# Designing a minibinder against a ribbon-helix-helix protein

The target is a ribbon-helix-helix domain-containing protein from Alphaproteobacteria.

Target sequence: MEKTDLICKNIRIGTHRTSMRLENEIWSALEEIAHREHCKMNAICDLVNHNRPRELSLTAAVRLFIITYFRKAATEEGHFRAGHGKLATLLNTPSNPLPATTHPEISMQDGPRAE

Starting minibinder: PLSREAYFARLLLRSFAGFLREAERGRDPEEALRFVAYFGKEASGDPAFREAFRVFVPRIEALIREKRRRSS

Predicted starting complex, target first:
Amino acid sequence: MEKTDLICKNIRIGTHRTSMRLENEIWSALEEIAHREHCKMNAICDLVNHNRPRELSLTAAVRLFIITYFRKAATEEGHFRAGHGKLATLLNTPSNPLPATTHPEISMQDGPRAE
Amino acid sequence: PLSREAYFARLLLRSFAGFLREAERGRDPEEALRFVAYFGKEASGDPAFREAFRVFVPRIEALIREKRRRSS
């Protein structure tokens, strides 16, 4: 069951204004990323748009970014708890498509583990 | 407060539900499949993704088939 109203907000991308329709919880997640990364929501959306696959809308690409951001935090934490996969994680993450890492200690550095 | 795995899973489910709601309102349901394809490139082994895929993708595909039947 889901009962989710989509909330429309205007976002400035460069010199253009556009709108996105997202659930309140997704807007809150985007605001959390902006806080962790010390930037504004518009800056994140602009970065996402610049790197957006041609076949995805801005809204879909922003969803992808948000979910991937928090998935990386969950995945890295899970590997850390197991005490295994640090080398495998390093070898299996050839590149991060966006520089926005999810963990506070490594928000500016890609790839390497906290060991 | 939710664990990080539970939070990720909830955001994923919210996004799939959002695509479904937009598709039911007449927006292009094929975008949901493109989103799934992009996310699945890296997350196909993830239990949260597999559960979301199992629940939502058949529903989106059904809406796409319904749309195509109406146009034929």

Every structure and every effect on binding described here was computed, not measured.

## Gly18Thr

The starting design was the first template, the running best on which changes were made. Its Gly18, in helix 1, hydrogen-bonded to the target's Glu23 through the backbone. Per the model, Gly18Thr probably enhanced recognition of the target, and the variant became the template.

Thr18 both hydrogen-bonded to Glu23 and packed against it. Threonine offers a hydroxyl and a methyl group where glycine has no side chain, which may explain the gain.

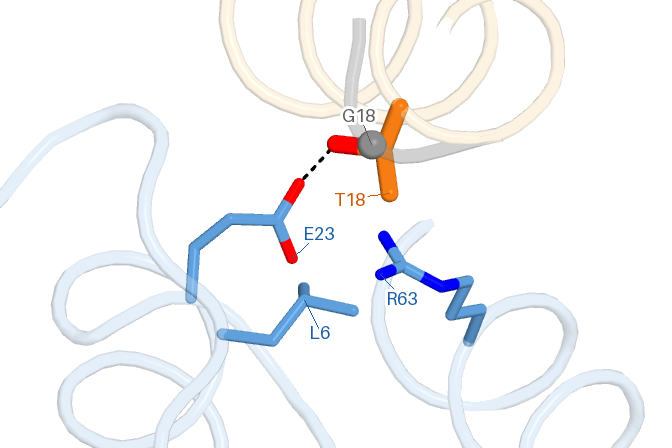
Gly18Thr beside the target's Leu6, Glu23 and Arg63, with the old residue in gray, the new side chain in orange and target residues in blue. Each close-up shows one of several predicted models, with close polar atoms joined by dashes; the text goes by what most predictions agree on, which may be fewer bonds.

## Glu31Lys/Glu42Asn

In helix 2, the binder's Glu31 hydrogen-bonded to the target's Ser57, backbone included, and lay against Ala60. The binder's Glu42 made a backbone hydrogen bond to the target's Arg71. After Glu31Lys/Glu42Asn, the predicted affinity was much lower, and the template was kept.

The variant could not be placed reliably on the target. Lysine cannot accept hydrogen bonds as a carboxylate does, a plausible cause, although Asn42 may have contributed.

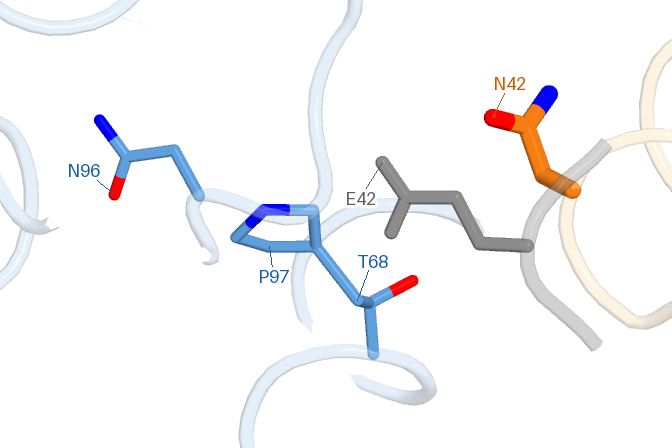
Glu42Asn laid onto the template's pose, with the target's Thr68, Asn96 and Pro97.

## Arg4Asp

The binder's Arg4, early in helix 1, touched the target's Ala73, Ala74 and Gly78 and sat near the like-charged Arg36. In the prediction, Arg4Asp seemed to leave affinity intact, and it was not adopted.

Asp4 still touched Ala74 but now lay near the target's Glu77. One repulsion had apparently been traded for another.

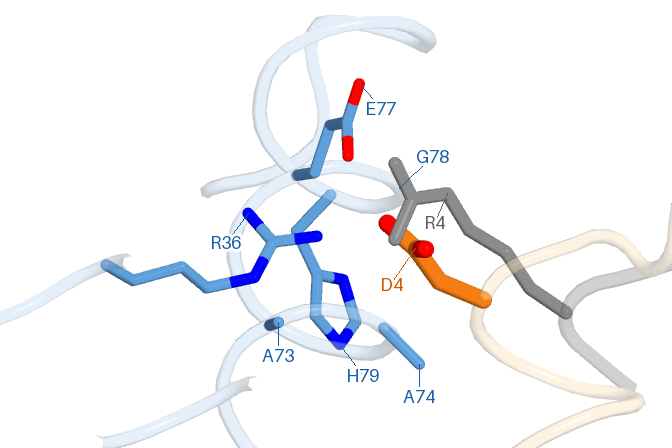
Arg4Asp with the target's Arg36, Ala73, Ala74 and Glu77.

## Arg4Thr/Glu31His

This variant replaced the binder's Arg4, beside the target's Ala73 and Ala74, and Glu31, the partner of the target's Ser57. Per the model, the pair probably impaired recognition severely, so the template stood.

No dependable binding arrangement emerged. Since position 4 had tolerated aspartate, suspicion fell mainly on the loss of Glu31's hydrogen bonds.

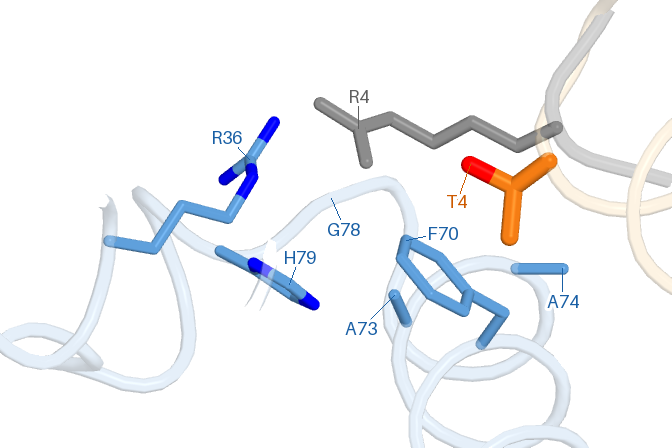
Arg4Thr laid onto the template's pose, with the target's Arg36, Ala73 and Ala74.

## Leu12Asn/Tyr38Arg

The binder's Leu12, in helix 1, rested on the target's Ile67. Its Tyr38, in helix 2, covered the target's Pro53, Glu55 and Leu56 and hydrogen-bonded to Glu55. After these changes, the computed affinity was far lower, and both were dropped.

The complex was too uncertain for contacts to be assigned. Each change put a more polar group against nonpolar surface, so either could have been costly.

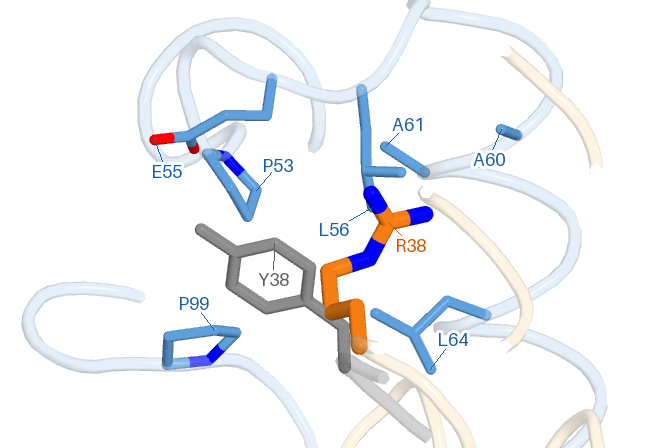
Tyr38Arg laid onto the template's pose, with the target's Pro53, Glu55, Leu56 and Leu64.

## Arg34Ser/Ala43Met

In helix 2, the binder's Arg34 lay along the target's Glu55 and hydrogen-bonded to its backbone, while Ala43 touched the target's Arg71. Arg34Ser/Ala43Met seemed to diminish the modelled affinity greatly and was discarded.

Ser34 only grazed Glu55 and Leu56, whereas Met43 kept the contact with Arg71. Serine was probably too short to hold this target loop, although its effect was not isolated.

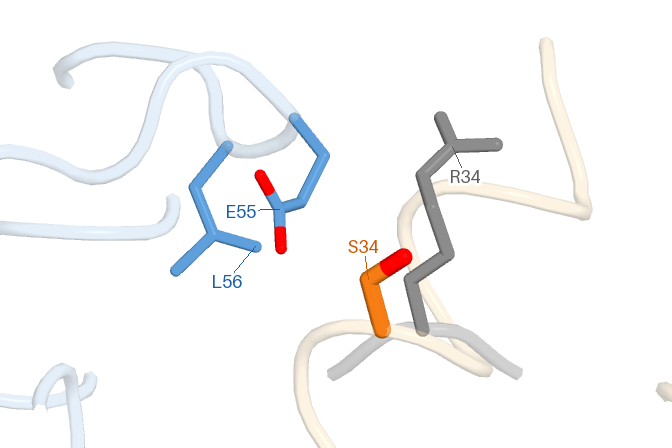
Arg34Ser with the target's Glu55 and Leu56.

## Leu11Trp/Tyr38Leu

The binder's Leu11, in helix 1, nestled against the target's Glu25, Ala29 and Phe70, and Tyr38 covered the target loop from Pro53 to Leu56. Per the model, Leu11Trp/Tyr38Leu probably impaired recognition badly, leaving the template in place.

The binder had no convincing position on the target. Tryptophan may have crowded its site, and leucine at 38 lacked both the ring and the hydroxyl of tyrosine.

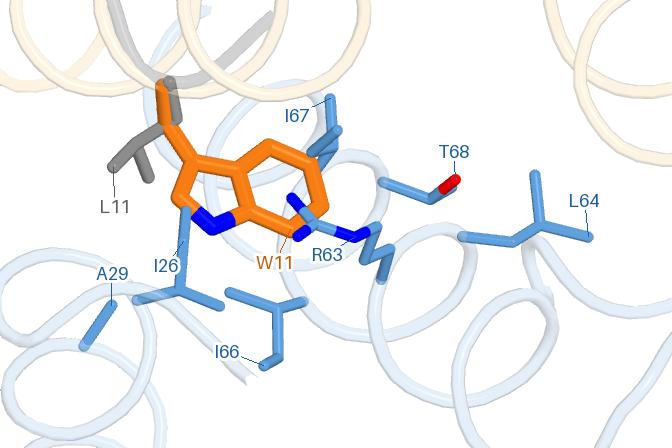
Leu11Trp laid onto the template's pose, with the target's Ile26, Ala29, Ile66 and Ile67.

## Leu11Ala

Here the binder's Leu11 alone was shortened, removing the branch that met the target's Glu25, Ala29 and Phe70. After Leu11Ala, the predicted affinity was much lower, and the template kept its leucine.

No reliable complex was obtained. This template evidently depended on Leu11, presumably for its nonpolar packing.

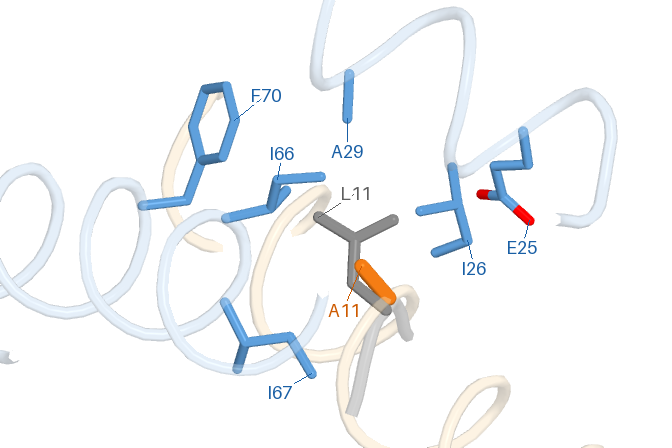
Leu11Ala laid onto the template's pose, with the target's Glu25, Ile26, Ala29 and Phe70.

## Arg4Tyr/Glu31Ser

The binder's Arg4, near the target's Arg36 and Ala74, was changed together with Glu31, which was bonded to the target's Ser57. The pair seemed to diminish the predicted affinity sharply and was not carried forward.

The binding geometry was unresolved. Serine probably could not span the distance that glutamate had, though a bulky ring at position 4 may also have interfered.

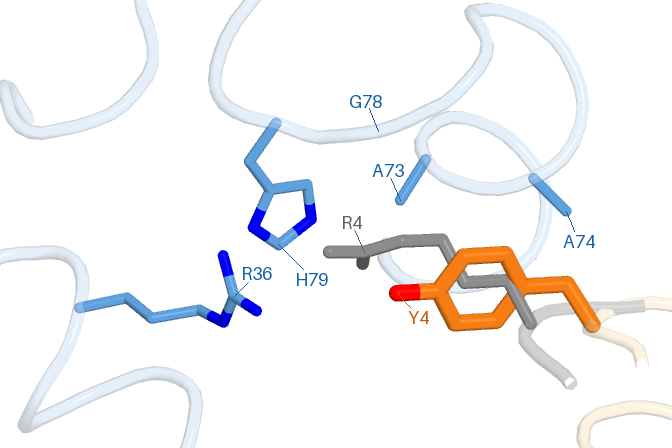
Arg4Tyr laid onto the template's pose, with the target's Arg36, Ala73 and Ala74.

## Arg14Gly/Phe39Trp

The binder's Arg14, in helix 1, formed a salt bridge with the target's Glu25. Its Phe39, in helix 2, sat on the target's Leu64 and Ile67. Per the model, Arg14Gly/Phe39Trp probably impaired recognition, and the template was retained.

Gly14 lost the salt bridge and only brushed the target's Glu23. Trp39 reached additionally to the target's Thr68 and Arg71, but the binder shifted, and its Phe35 and Tyr38 each lost some packing. The larger ring may have displaced them, or glycine may have loosened helix 1.

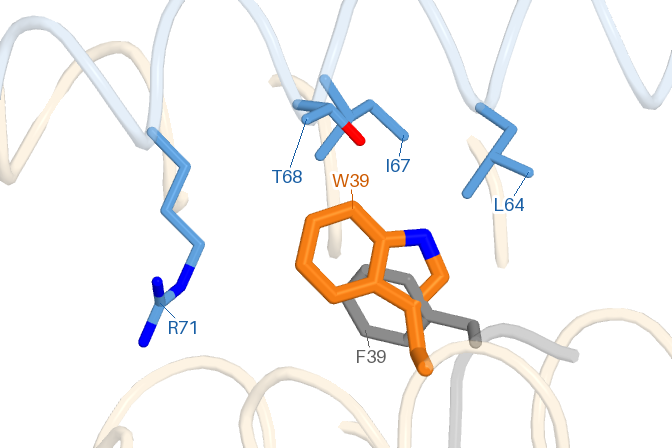
Phe39Trp with the target's Leu64, Ile67, Thr68 and Arg71.

## Phe8Arg/Arg27Gln

The binder's Phe8, in helix 1, lay against the target's Ile67, Phe70 and Arg71. The binder's loop residue Arg27 was near the target's like-charged Arg21. After Phe8Arg/Arg27Gln, the expected affinity was far lower, so neither change was kept.

The model could not settle on a complex. Gln27 should have eased a repulsion, making Arg8 the likelier cause: it brought positive charge to a largely nonpolar patch beside Arg71.

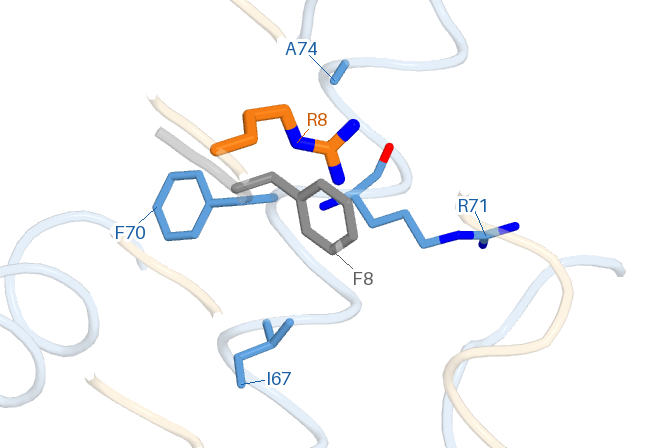
Phe8Arg laid onto the template's pose, with the target's Ile67, Phe70 and Arg71.

## Arg4Asp/Arg14Met

Two helix 1 arginines were replaced: Arg4, near the target's Arg36, and Arg14, paired with the target's Glu25. Arg4Asp/Arg14Met seemed to enhance the predicted affinity, and this variant became the template.

The binder shifted. Asp4 now formed a salt bridge with Arg36, and Met14 lay across the target's Glu23, Glu25 and Ile26. Because Arg4Asp alone had been neutral, the gain probably came from methionine's flexible nonpolar chain or from the two changes together.

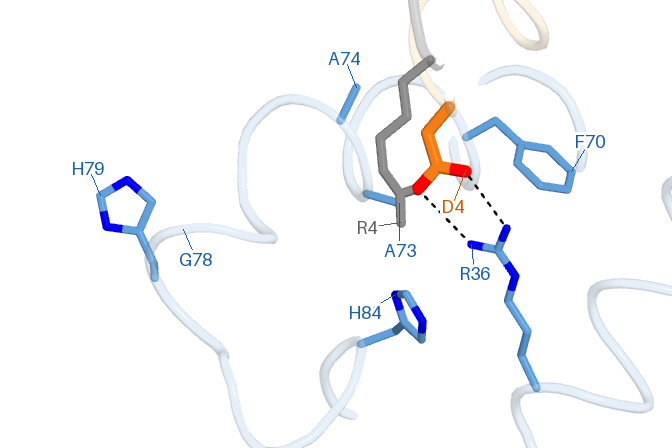
Arg4Asp with the target's Arg36, Phe70, Ala73 and Ala74.

## Glu31Thr/Glu61Tyr

The binder's Glu31 still hydrogen-bonded to the target's Ser57, whereas its Glu61, in helix 3, had no lasting contact with the target. Per the model, Glu31Thr/Glu61Tyr probably impaired recognition severely, and it was set aside.

No trustworthy pose was found. With position 61 outside the interface, the missing carboxylate at 31 was the simpler explanation, though an effect on the binder's fold remained possible.

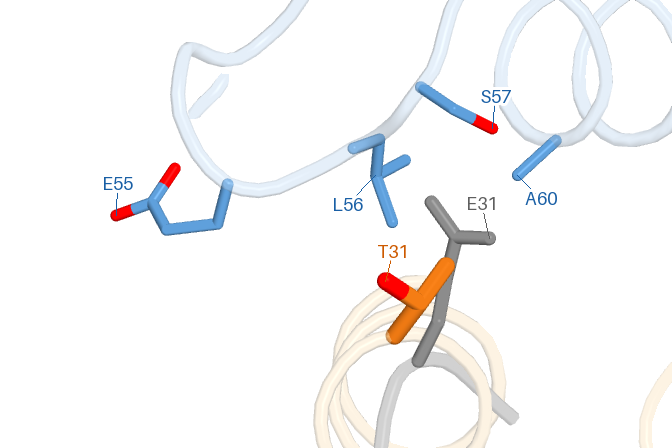
Glu31Thr laid onto the template's pose, with the target's Leu56, Ser57 and Ala60.

## Glu5Tyr/Leu11Ala

In helix 1, the binder's Glu5 skimmed the target's Ala74, and Leu11 now touched the target's Ile26, Ala29 and Phe70. After Glu5Tyr/Leu11Ala, the predicted affinity was higher, and both changes entered the template.

Tyr5 hardly met Ala74, and Ala11 lightly touched the target's Ile26, Ile66 and Ile67. The binder shifted again: its Tyr7, Thr18 and Phe35 gained packing on the target's Glu32, Arg63 and Ala60, respectively, while its Arg10 lost a salt bridge to the target's Glu25.

Leu11Ala had been very damaging in the earlier template. Asp4, Met14 or Tyr5 may have allowed a seating that no longer needed leucine, but the contacts did not fully explain the reversal.

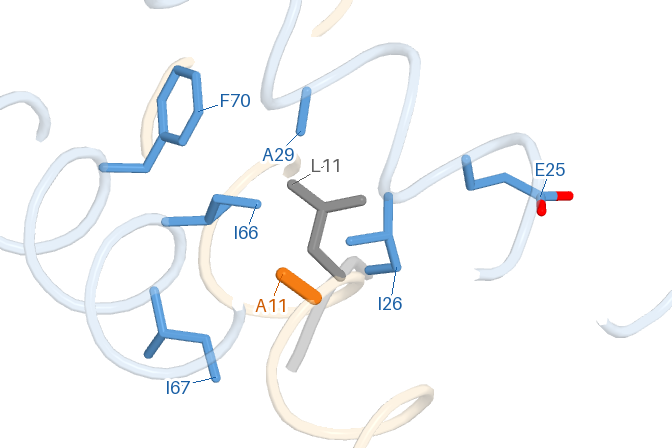
Leu11Ala with the target's Ile26, Ala29, Ile66, Ile67 and Phe70.

## Phe19Ile/Glu31Ser

The binder's Phe19, in helix 1, and Glu31 both touched the target's Ala60, and Glu31 also engaged the target's Leu56 and Ser57. Phe19Ile/Glu31Ser seemed to diminish the computed affinity greatly, and the template was unchanged.

The binder's placement was uncertain. Shortening two side chains around Ala60 may have removed both packing and hydrogen bonds from one region.

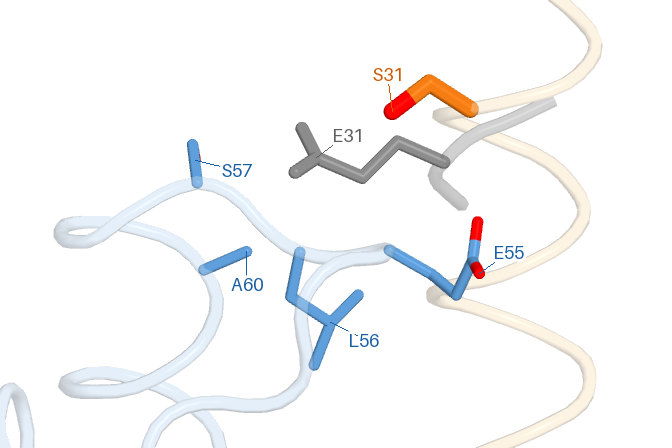
Glu31Ser laid onto the template's pose, with the target's Leu56, Ser57 and Ala60.

## Glu31Ser

This variant changed only the binder's Glu31, with its contacts to the target's Leu56, Ser57 and Ala60. Per the model, Glu31Ser probably impaired recognition, so glutamate stayed.

Ser31 made no persistent target contact. The binder moved, and a new salt bridge between its Asp46 and the target's Arg71 did not compensate. This supported the importance of the Ser57 hydrogen bonds, and the milder loss suggested that Phe19Ile had added harm in the preceding variant.

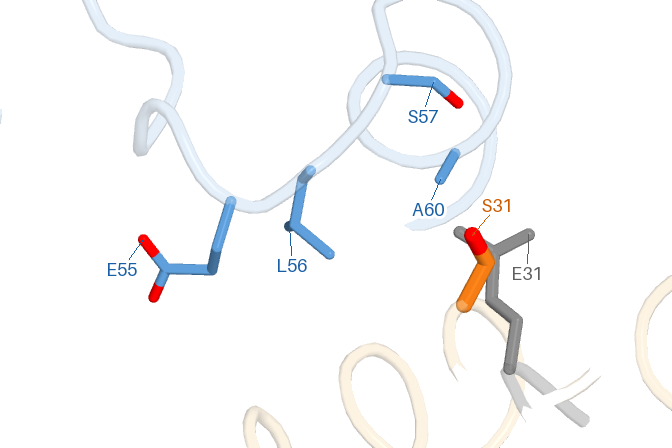
Glu31Ser with the target's Glu55, Leu56, Ser57 and Ala60.

## Ala9Arg/Phe39Leu

The binder's Ala9, in helix 1, had no regular target contact, while its Phe39 touched the target's Leu64, Ile67 and Leu98. After Ala9Arg/Phe39Leu, the predicted affinity was higher, and the variant became the template.

Arg9 also stayed clear of the target, and Leu39 retained Leu64 and Ile67. The pose shifted, and the binder's Glu42 gained packing on the target's Thr68 and a backbone hydrogen bond to Arg71. The smaller leucine may have let helix 2 seat better, although an indirect contribution from Arg9 could not be excluded.

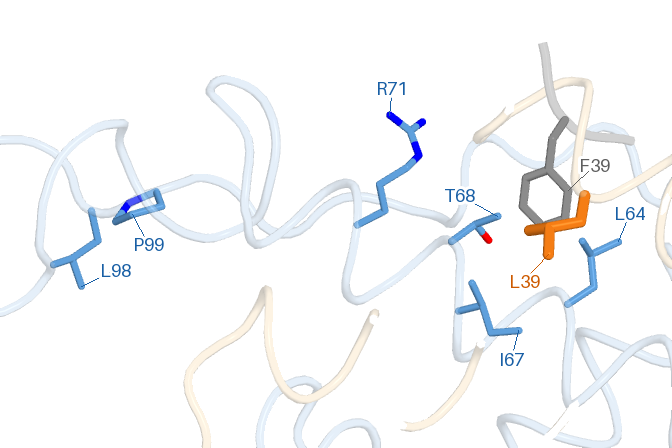
Phe39Leu with the target's Leu64, Ile67, Thr68, Arg71 and Leu98.

## The final design

The best design carried Arg4Asp/Glu5Tyr/Ala9Arg/Leu11Ala/Arg14Met/Gly18Thr/Phe39Leu. It was predicted to bind far better than the starting design, with a confidently modelled interface.

Final sequence: PLSDYAYFRRALLMSFATFLREAERGRDPEEALRFVAYLGKEASGDPAFREAFRVFVPRIEALIREKRRRSS

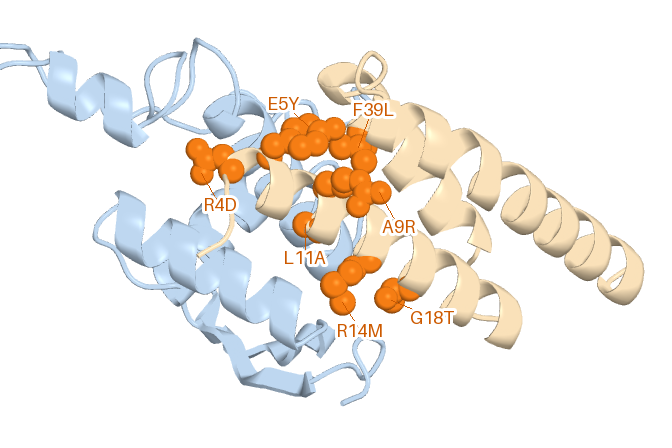
The whole final complex, with the target in pale blue, the binder in pale orange and side chains that differ from the start as orange spheres.

## What the predictions favor

The predictions favored nonpolar side chains over the target's helical surface from Ala60 to Phe70, supplied by the binder's Phe8, Leu12, Phe19, Phe35 and Leu39. Variants with polar replacements at 8 or 12, or tryptophan at 11 or 39, fared poorly, though each carried a second change.

At the target loop from Pro53 to Ser57, they favored long side chains that both pack and hydrogen-bond: the binder's Glu31, Arg34 and Tyr38. The evidence was strongest for Glu31, since every variant lacking it was predicted to bind less well.

Along helix 1, they favored a small hydrogen-bonding threonine at 18, facing the target's Glu23, and methionine at 14 together with aspartate at 4, which paired with the target's Arg36. Position 11 depended on context: alanine was accepted only alongside Asp4, Tyr5 and Met14, so the predictions argued against shortening that leucine without reassessing the surrounding interface.